Q: The target is a VapC family toxin from a type II toxin-antitoxin system of Pseudomonadota: MRITADTNVLLRLILADDETQSLIAVETMERASLVAVSVHTLGELVWIMERLYKAARPDIAIAIRALIDTENVVINRPMVEAGLTVLDAGGDFADGVIAFDGRFHGGETFVSFDKQAVKLLQGQGIAALQLK

The starting binder is a nanobody: EVQLVESGGGLVQPGGSLTLSCAASGFTSNIIRMAWYRQAPGKKRELVAGIRLFDKTYYADSVKGRFTISRDNAKNSVYLQMNSLRAEDTAVYYCAASDNLLTRGEDDFPYWGQGTLVTVSS

Folding the sequences together gives this model.
Amino acid sequence: MRITADTNVLLRLILADDETQSLIAVETMERASLVAVSVHTLGELVWIMERLYKAARPDIAIAIRALIDTENVVINRPMVEAGLTVLDAGGDFADGVIAFDGRFHGGETFVSFDKQAVKLLQGQGIAALQLK
Amino acid sequence: EVQLVESGGGLVQPGGSLTLSCAASGFTSNIIRMAWYRQAPGKKRELVAGIRLFDKTYYADSVKGRFTISRDNAKNSVYLQMNSLRAEDTAVYYCAASDNLLTRGEDDFPYWGQGTLVTVSS
Repeated sequence: MRITADTNVLLRLILADDETQSLIAVETMERASLVAVSVHTLGELVWIMERLYKAARPDIAIAIRALIDTENVVINRPMVEAGLTVLDAGGDFADGVIAFDGRFHGGETFVSFDKQAVKLLQGQGIAALQLK
Repeated sequence: EVQLVESGGGLVQPGGSLTLSCAASGFTSNIIRMAWYRQAPGKKRELVAGIRLFDKTYYADSVKGRFTISRDNAKNSVYLQMNSLRAEDTAVYYCAASDNLLTRGEDDFPYWGQGTLVTVSS
């Protein structure tokens, strides 16, 4: 079966905090021939783990990498790697994805009121401009 | 080459304490789960305690309140603090580790140490 996994399925897999649903999630992932994971789902997953579960960003990055290294998981790898690069540098995963996606559509400069986001992206070699 | 090396086993009196250590080496990916299992003579190997990402811990009912699992991610090491030891805690203690999110239970752990003996006796 070729499936797309939602955020809650991935949360049960990663957190392993509900005996029944976590086992169902594992079995579903193992039986599937392909598991598609949207970058939108990964963005939501990162947000939930950081904001609701108070997870540290290095641990979140480890969880995401374990997920995308699963054999049958399919993702937009360039976009996810852009998010992970920013997350590894201490930034927001979503900003890395946004800047990458924007460049794909011809948006060459990331613009933001967030000083830290701009500085972090500039440090990664991404054109970025702080707005007042 | 992946290796898990347990240490800290030995002979201890009832009511005593002991700390087990497990050092992991040779992994090319991040370890996301570590656990302690034990096997007493003539019995099945059983879960003692485990630790997952985000420092989520779990314990067998028989050791809750007496044993504490912890980890040092920088050293890829896990520790088991065993307090108020009883004769029934006598066993070979095994460290297990996984870098795979699909690991469910004992049969799914790909990496195991050789074990360290804990004997609780008067």

With residues numbered sequentially along each chain, rather than by an antibody scheme, how does it sit?

A: Its CDR2 and CDR3 loops cover a largely helical, hydrophobic surface. Binder L53, F54, L101 and L102 supply nonpolar contacts, while binder R104 forms salt bridges with target E27 and E30. Every structure and effect here comes from a computer prediction, with no laboratory measurement.

Q: Binder L53, in CDR2, rests against target I62 and A63. True or false: with L53Y, predicted binding falls below the starting level.

A: True, it falls far below. The mutant has no reliable placement on the target, so its contacts are unknown. Tyrosine may be too bulky or polar for this spot. The starting design remains the baseline.

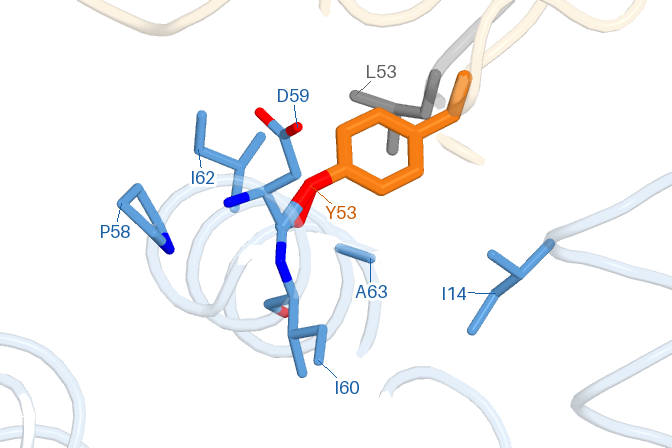
Binder L53Y, with the old side chain in gray, the new one in orange and target residues, including D59, I62 and A63, in blue. Each close-up shows one of several predicted models, with close polar atoms joined by dashes; the text follows the consensus of the predictions, so the two can differ.

Q: Next door, binder F54 nestles among target I14, L15, M49, A55, D59 and I60. Tell me whether F54K leaves binding better or worse.

A: Far worse, by prediction, and no convincing bound arrangement emerges. Burying a charge in this mostly hydrophobic pocket is probably costly.

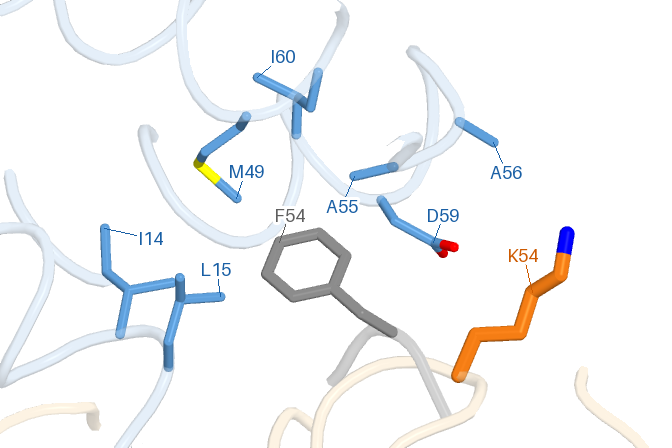
Binder F54K among target I14, L15, M49, A55, D59 and I60.

Q: One mutant pairs F54Y, in that pocket, with L102N in CDR3, where the leucine touches target L13, V26, E30 and T70. Could you tell me how binding shifts, if at all?

A: Predicted binding shifts sharply downward, leaving the binder's position uncertain. Both mutations add polar groups at largely nonpolar contacts, so either or both could be responsible.

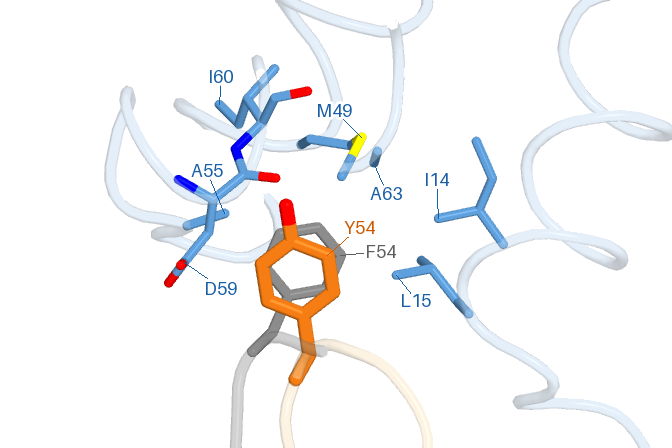
Binder F54Y with target I14, L15, M49, D59 and I60.

Q: Binder N30, in CDR1, lies against target I62. After N30A, does the binder hold on more or less avidly?

A: Apparently neither; computed binding is about the same. Alanine still reaches target I62, suggesting that the amide adds little. The mutation is not kept.

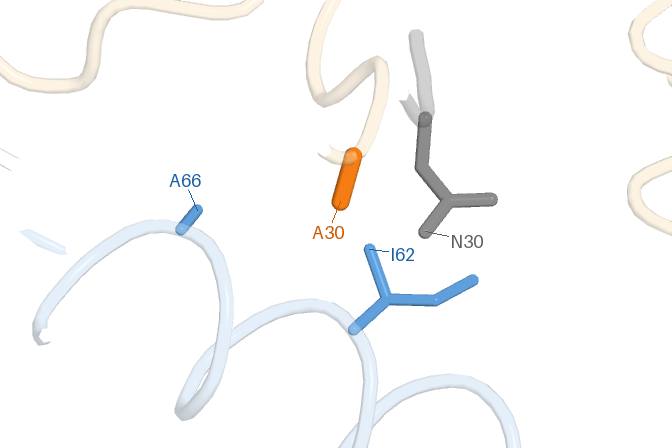
Binder N30A beside target I62 and A66.

Q: Binder L101, in CDR3, contacts target L13, I14, A66 and L67. Real talk, is L101F bad news for binding?

A: No, good news: predicted binding rises. Phenylalanine keeps those partners and adds target A63, although binder L102 loses target L13. The larger ring probably fills this hydrophobic patch more fully. This mutant becomes the baseline.

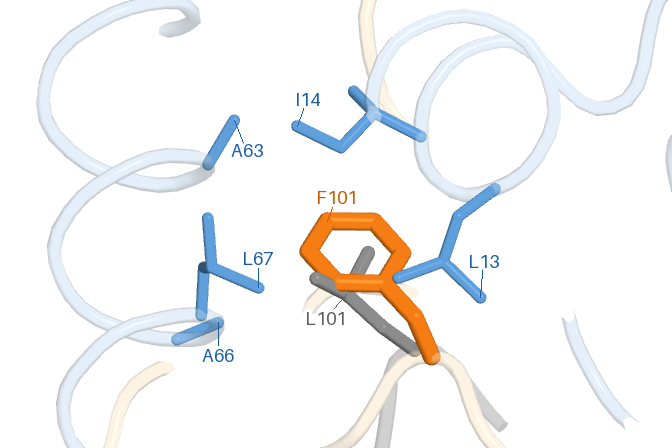
Binder L101F among target L13, I14, A63, A66 and L67.

Q: Binder L102 now leans on target V26 and E30. Could L102H cost the binder some grip?

A: Yes, the modelled grip loosens. Histidine touches target M29, E30 and T70 but leaves V26. A polar ring may suit this helix surface less well than leucine does.

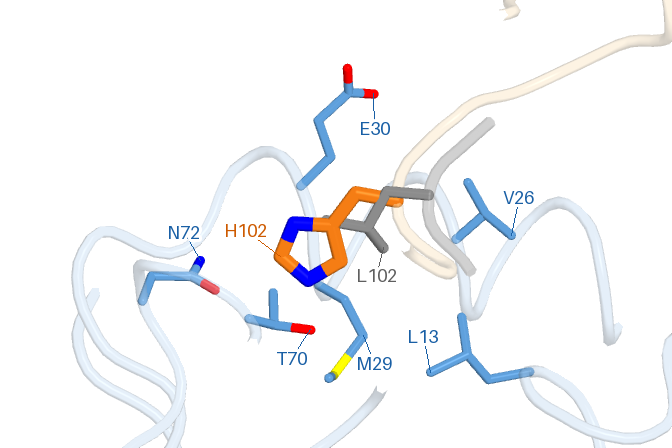
Binder L102H near target V26, M29, E30 and T70.

Q: Binder F101 covers target L13, I14, A63, A66 and L67. True or false: with F101A, the binder is expected to bind less well than the baseline.

A: True, and by a wide margin, with no dependable model of the complex. Alanine's methyl group presumably leaves most of the patch unfilled.

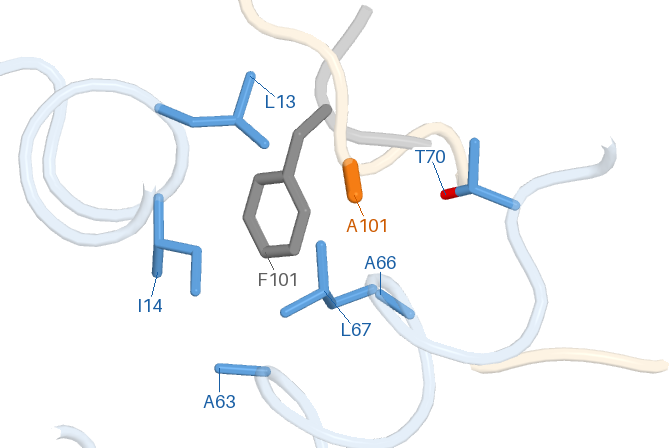
Binder F101A with target L13, I14, A63, A66 and L67.

Q: In the baseline, binder L53 meets target D59, I62 and A63. Tell me whether L53F makes binding better or worse.

A: Worse, the prediction says. The ring keeps the same partners, but despite some gains elsewhere, binder F54 loses target I14 and I60, and binder framework residue N73 loses its hydrogen bond to target D59. Even without tyrosine's hydroxyl, extra bulk seems to unsettle the neighbours.

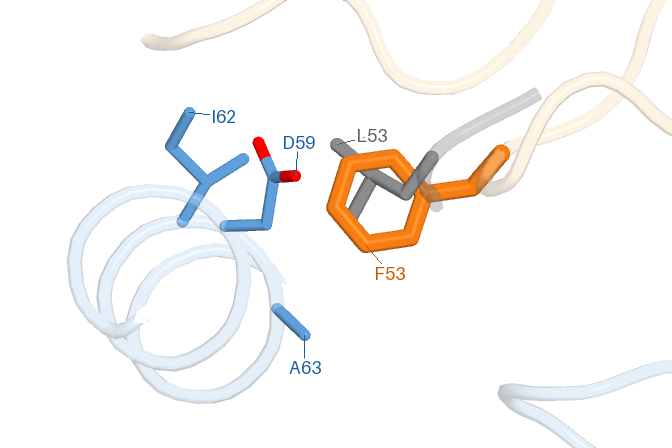
Binder L53F against target D59, I62 and A63.

Q: Binder R52, in CDR2, touches target A16, while binder F101 occupies its hydrophobic patch. Can you say how binding shifts, if at all, with R52N and F101V together?

A: It shifts downward in the prediction. Binder N52 only grazes target I14 and L15, and binder V101 retains target L13, A66 and L67 but loses I14 and A63. An underfilled patch would fit the alanine result, though neither mutation is isolated here.

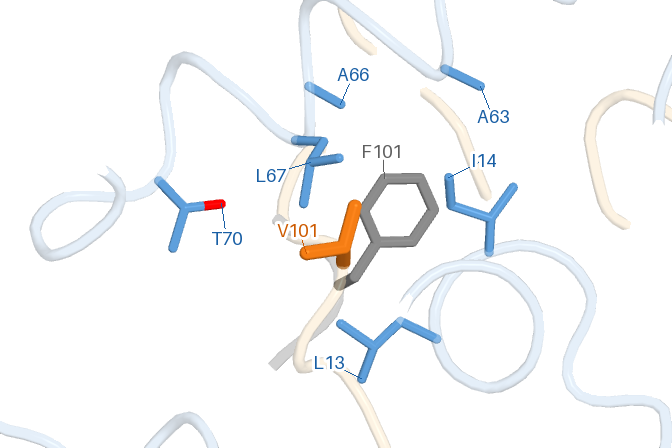
Binder F101V with target L13, I14, A63, A66 and L67.

Q: Back to binder F54, in the pocket around target L15, M49 and I60. After F54N, is binding more or less avid?

A: Less avid, as modelled. Asparagine touches target A55 and hydrogen bonds to the backbone of target Y53, while its own backbone bonds to target D59. Binder R71 also gains a salt bridge to that aspartate. These polar gains apparently cannot replace the lost hydrophobic packing.

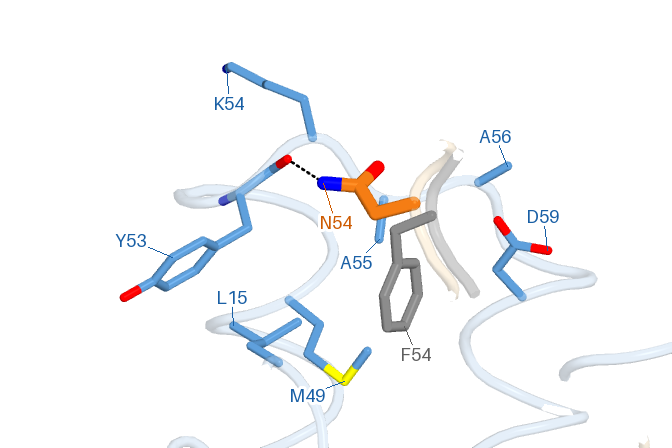
Binder F54N near target L15, M49, Y53, A55 and D59.

Q: Binder L53 sits on target D59, I62 and A63, and binder K56, also in CDR2, just brushes target L15. Frankly, is L53W with K56W bad news?

A: Yes, predicted binding suffers badly. Binder W53 hydrogen bonds to the backbone of target D59 but loses A63, and binder W56 lies on target L15 and D17. Binder N73 again loses its hydrogen bond. Crowding at binder position 53 is plausible, but K56W may contribute.

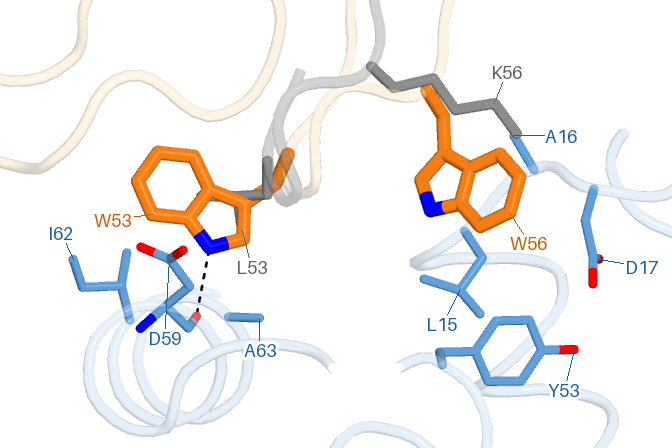
Binder L53W and K56W with target L15, D17, D59, I62 and A63.

Q: Binder I31, in CDR1, makes only glancing contact with target I62. Could I31V loosen the grip?

A: No, the computed grip stays about as before. Valine also skims target I62, and some contacts shuffle elsewhere. This side chain looks peripheral, and the baseline still carries only L101F.

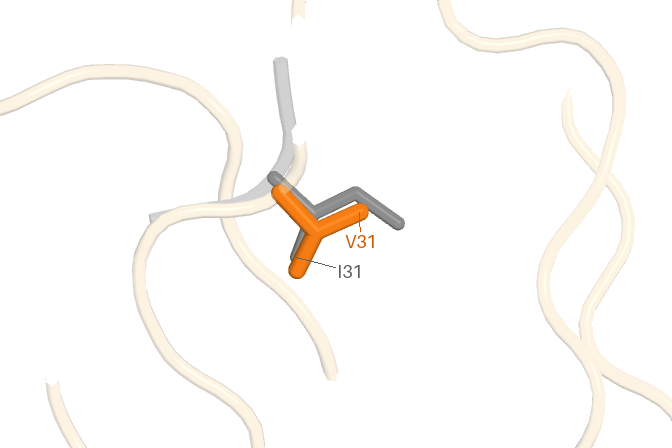
Binder I31V, with no target residue close enough to be drawn.

Q: L53K puts lysine where the binder's leucine meets target D59, I62 and A63. True or false: this mutant binds less well than the baseline.

A: True, predicted binding is weaker. Lysine forms a salt bridge with target D59 and keeps I62, but loses A63. Binder F54 also loses target I60, and binder N73 its hydrogen bond. The charge pair seems not to make up for leucine's fit.

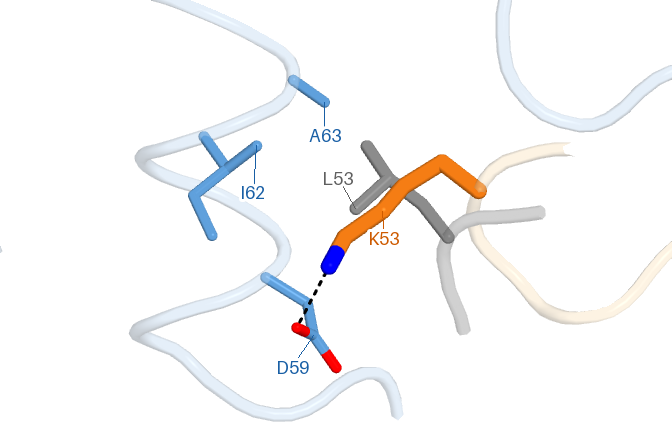
Binder L53K beside target D59, I62 and A63.

Q: Binder K56 hardly reaches target L15, whereas binder F101 spans the patch around target I14 and A63. Tell me whether K56N with F101L binds better or worse.

A: Neither; predicted binding looks about equal. Binder N56 hydrogen bonds to the backbone of target L15, and binder R52 to that of target A16, while binder L101 gives up target A63. Since leucine trails phenylalanine in the earlier comparison, K56N may be compensating. The pair is not kept.

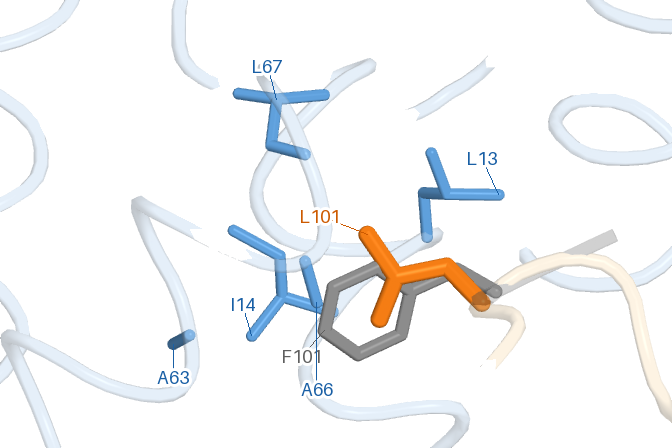
Binder F101L among target L13, I14, A63, A66 and L67.

Q: F54P replaces the binder ring that touches target I14, L15, M49, A55, D59 and I60. Would you tell me how binding shifts, if at all?

A: It doesn't shift appreciably in the model. Proline keeps most of those contacts, trading target I14 for A63, and binder K56 gains a hydrogen bond to the backbone of target L15. The pocket apparently wants nonpolar packing without requiring an aromatic ring. The baseline keeps F54.

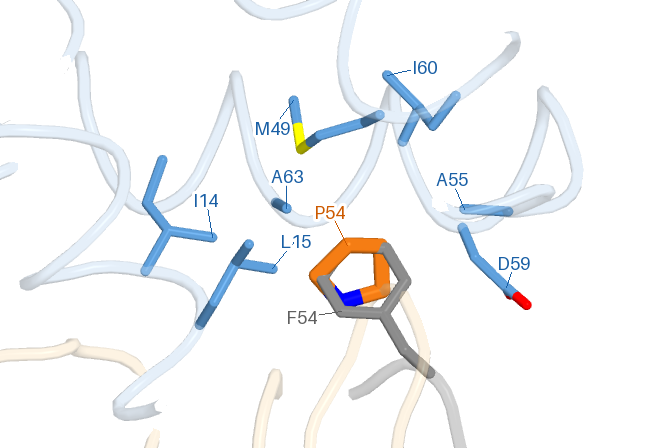
Binder F54P among target L15, M49, A55, D59, I60 and A63.

Q: Binder R33, in CDR1, has no consistent contact with the target. After R33I, does the binder bind more or less avidly?

A: More avidly, the prediction suggests. Isoleucine has no consistent contact either, so direct packing doesn't explain it. The effect may be indirect: binder I32 now meets target A66, and binder R52 hydrogen bonds to the backbone of target L13 and I14, though binder N73 loses its bond. R33I joins L101F in the baseline.

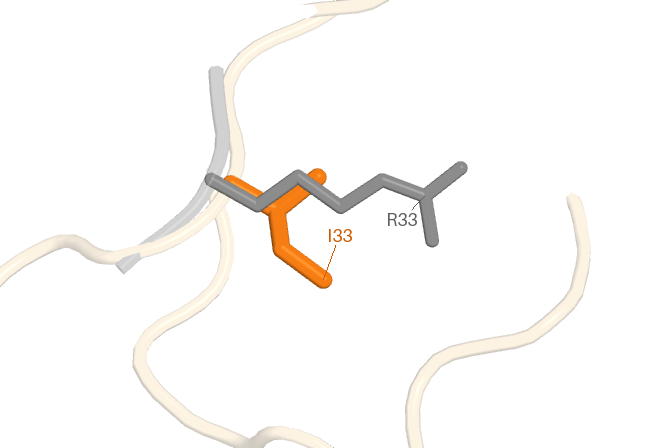
Binder R33I, with no target residue near enough to be shown.

Q: So binder I32 rests on target A66, and binder R52 touches target A16 while making those backbone bonds. Honestly, is I32V with R52N bad news?

A: No, good news: expected binding rises. Binder V32 only brushes target I62 and A66, while binder N52 hydrogen bonds to the backbone of target I14 and L15. Binder N73 regains its bond to target D59, and binder L102 reaches target M29. Smaller side chains may let the loops settle better, but neither mutation can take the credit alone. Both are kept.

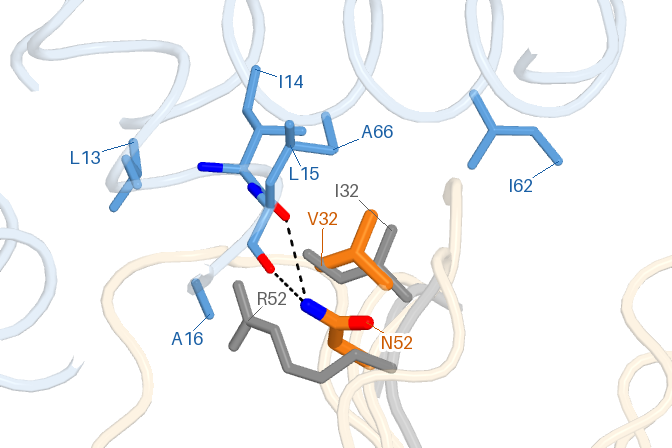
Binder R52N and I32V with target L13, I14, L15, A16, I62 and A66.

Q: Which design comes out best overall?

A: The one carrying I32V, R33I, R52N and L101F, which has a confidently modelled interface and is predicted to bind far better than the start: EVQLVESGGGLVQPGGSLTLSCAASGFTSNIVIMAWYRQAPGKKRELVAGINLFDKTYYADSVKGRFTISRDNAKNSVYLQMNSLRAEDTAVYYCAASDNFLTRGEDDFPYWGQGTLVTVSS

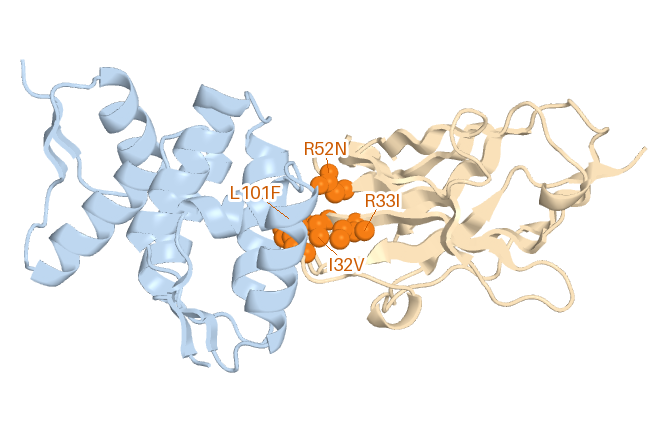
The whole final complex, with the target in pale blue, the binder in pale orange and the side chains changed by I32V, R33I, R52N and L101F as orange spheres.

Q: What does this target want from a binder?

A: The predictions favor a hydrophobic core built from binder positions 53, 54, 101 and 102. Position 53 does best with leucine against target I62 and A63. Position 54 wants a nonpolar residue in the pocket by target L15, with phenylalanine and proline about equal. Position 101 favors a large hydrophobic side chain, especially phenylalanine, over target L13, I14, A63 and A66, and position 102 prefers leucine to histidine.

Around that core, the best model has hydrogen bonds from binder N52 to the target backbone and from binder N73 to target D59, plus a salt bridge from binder R104 to target E30. Binder D108 lies near that same glutamate, a possible repulsion that remains untested. Supporting positions count too: isoleucine is favored over arginine at binder position 33, and on that background so is the pairing of V32 with N52.

The predictions argue against aromatic rings or lysine at binder position 53, lysine or asparagine at 54, and a small side chain at 101. Within this core, a new hydrogen bond or salt bridge looks like a poor trade for a well-fitted hydrophobic side chain.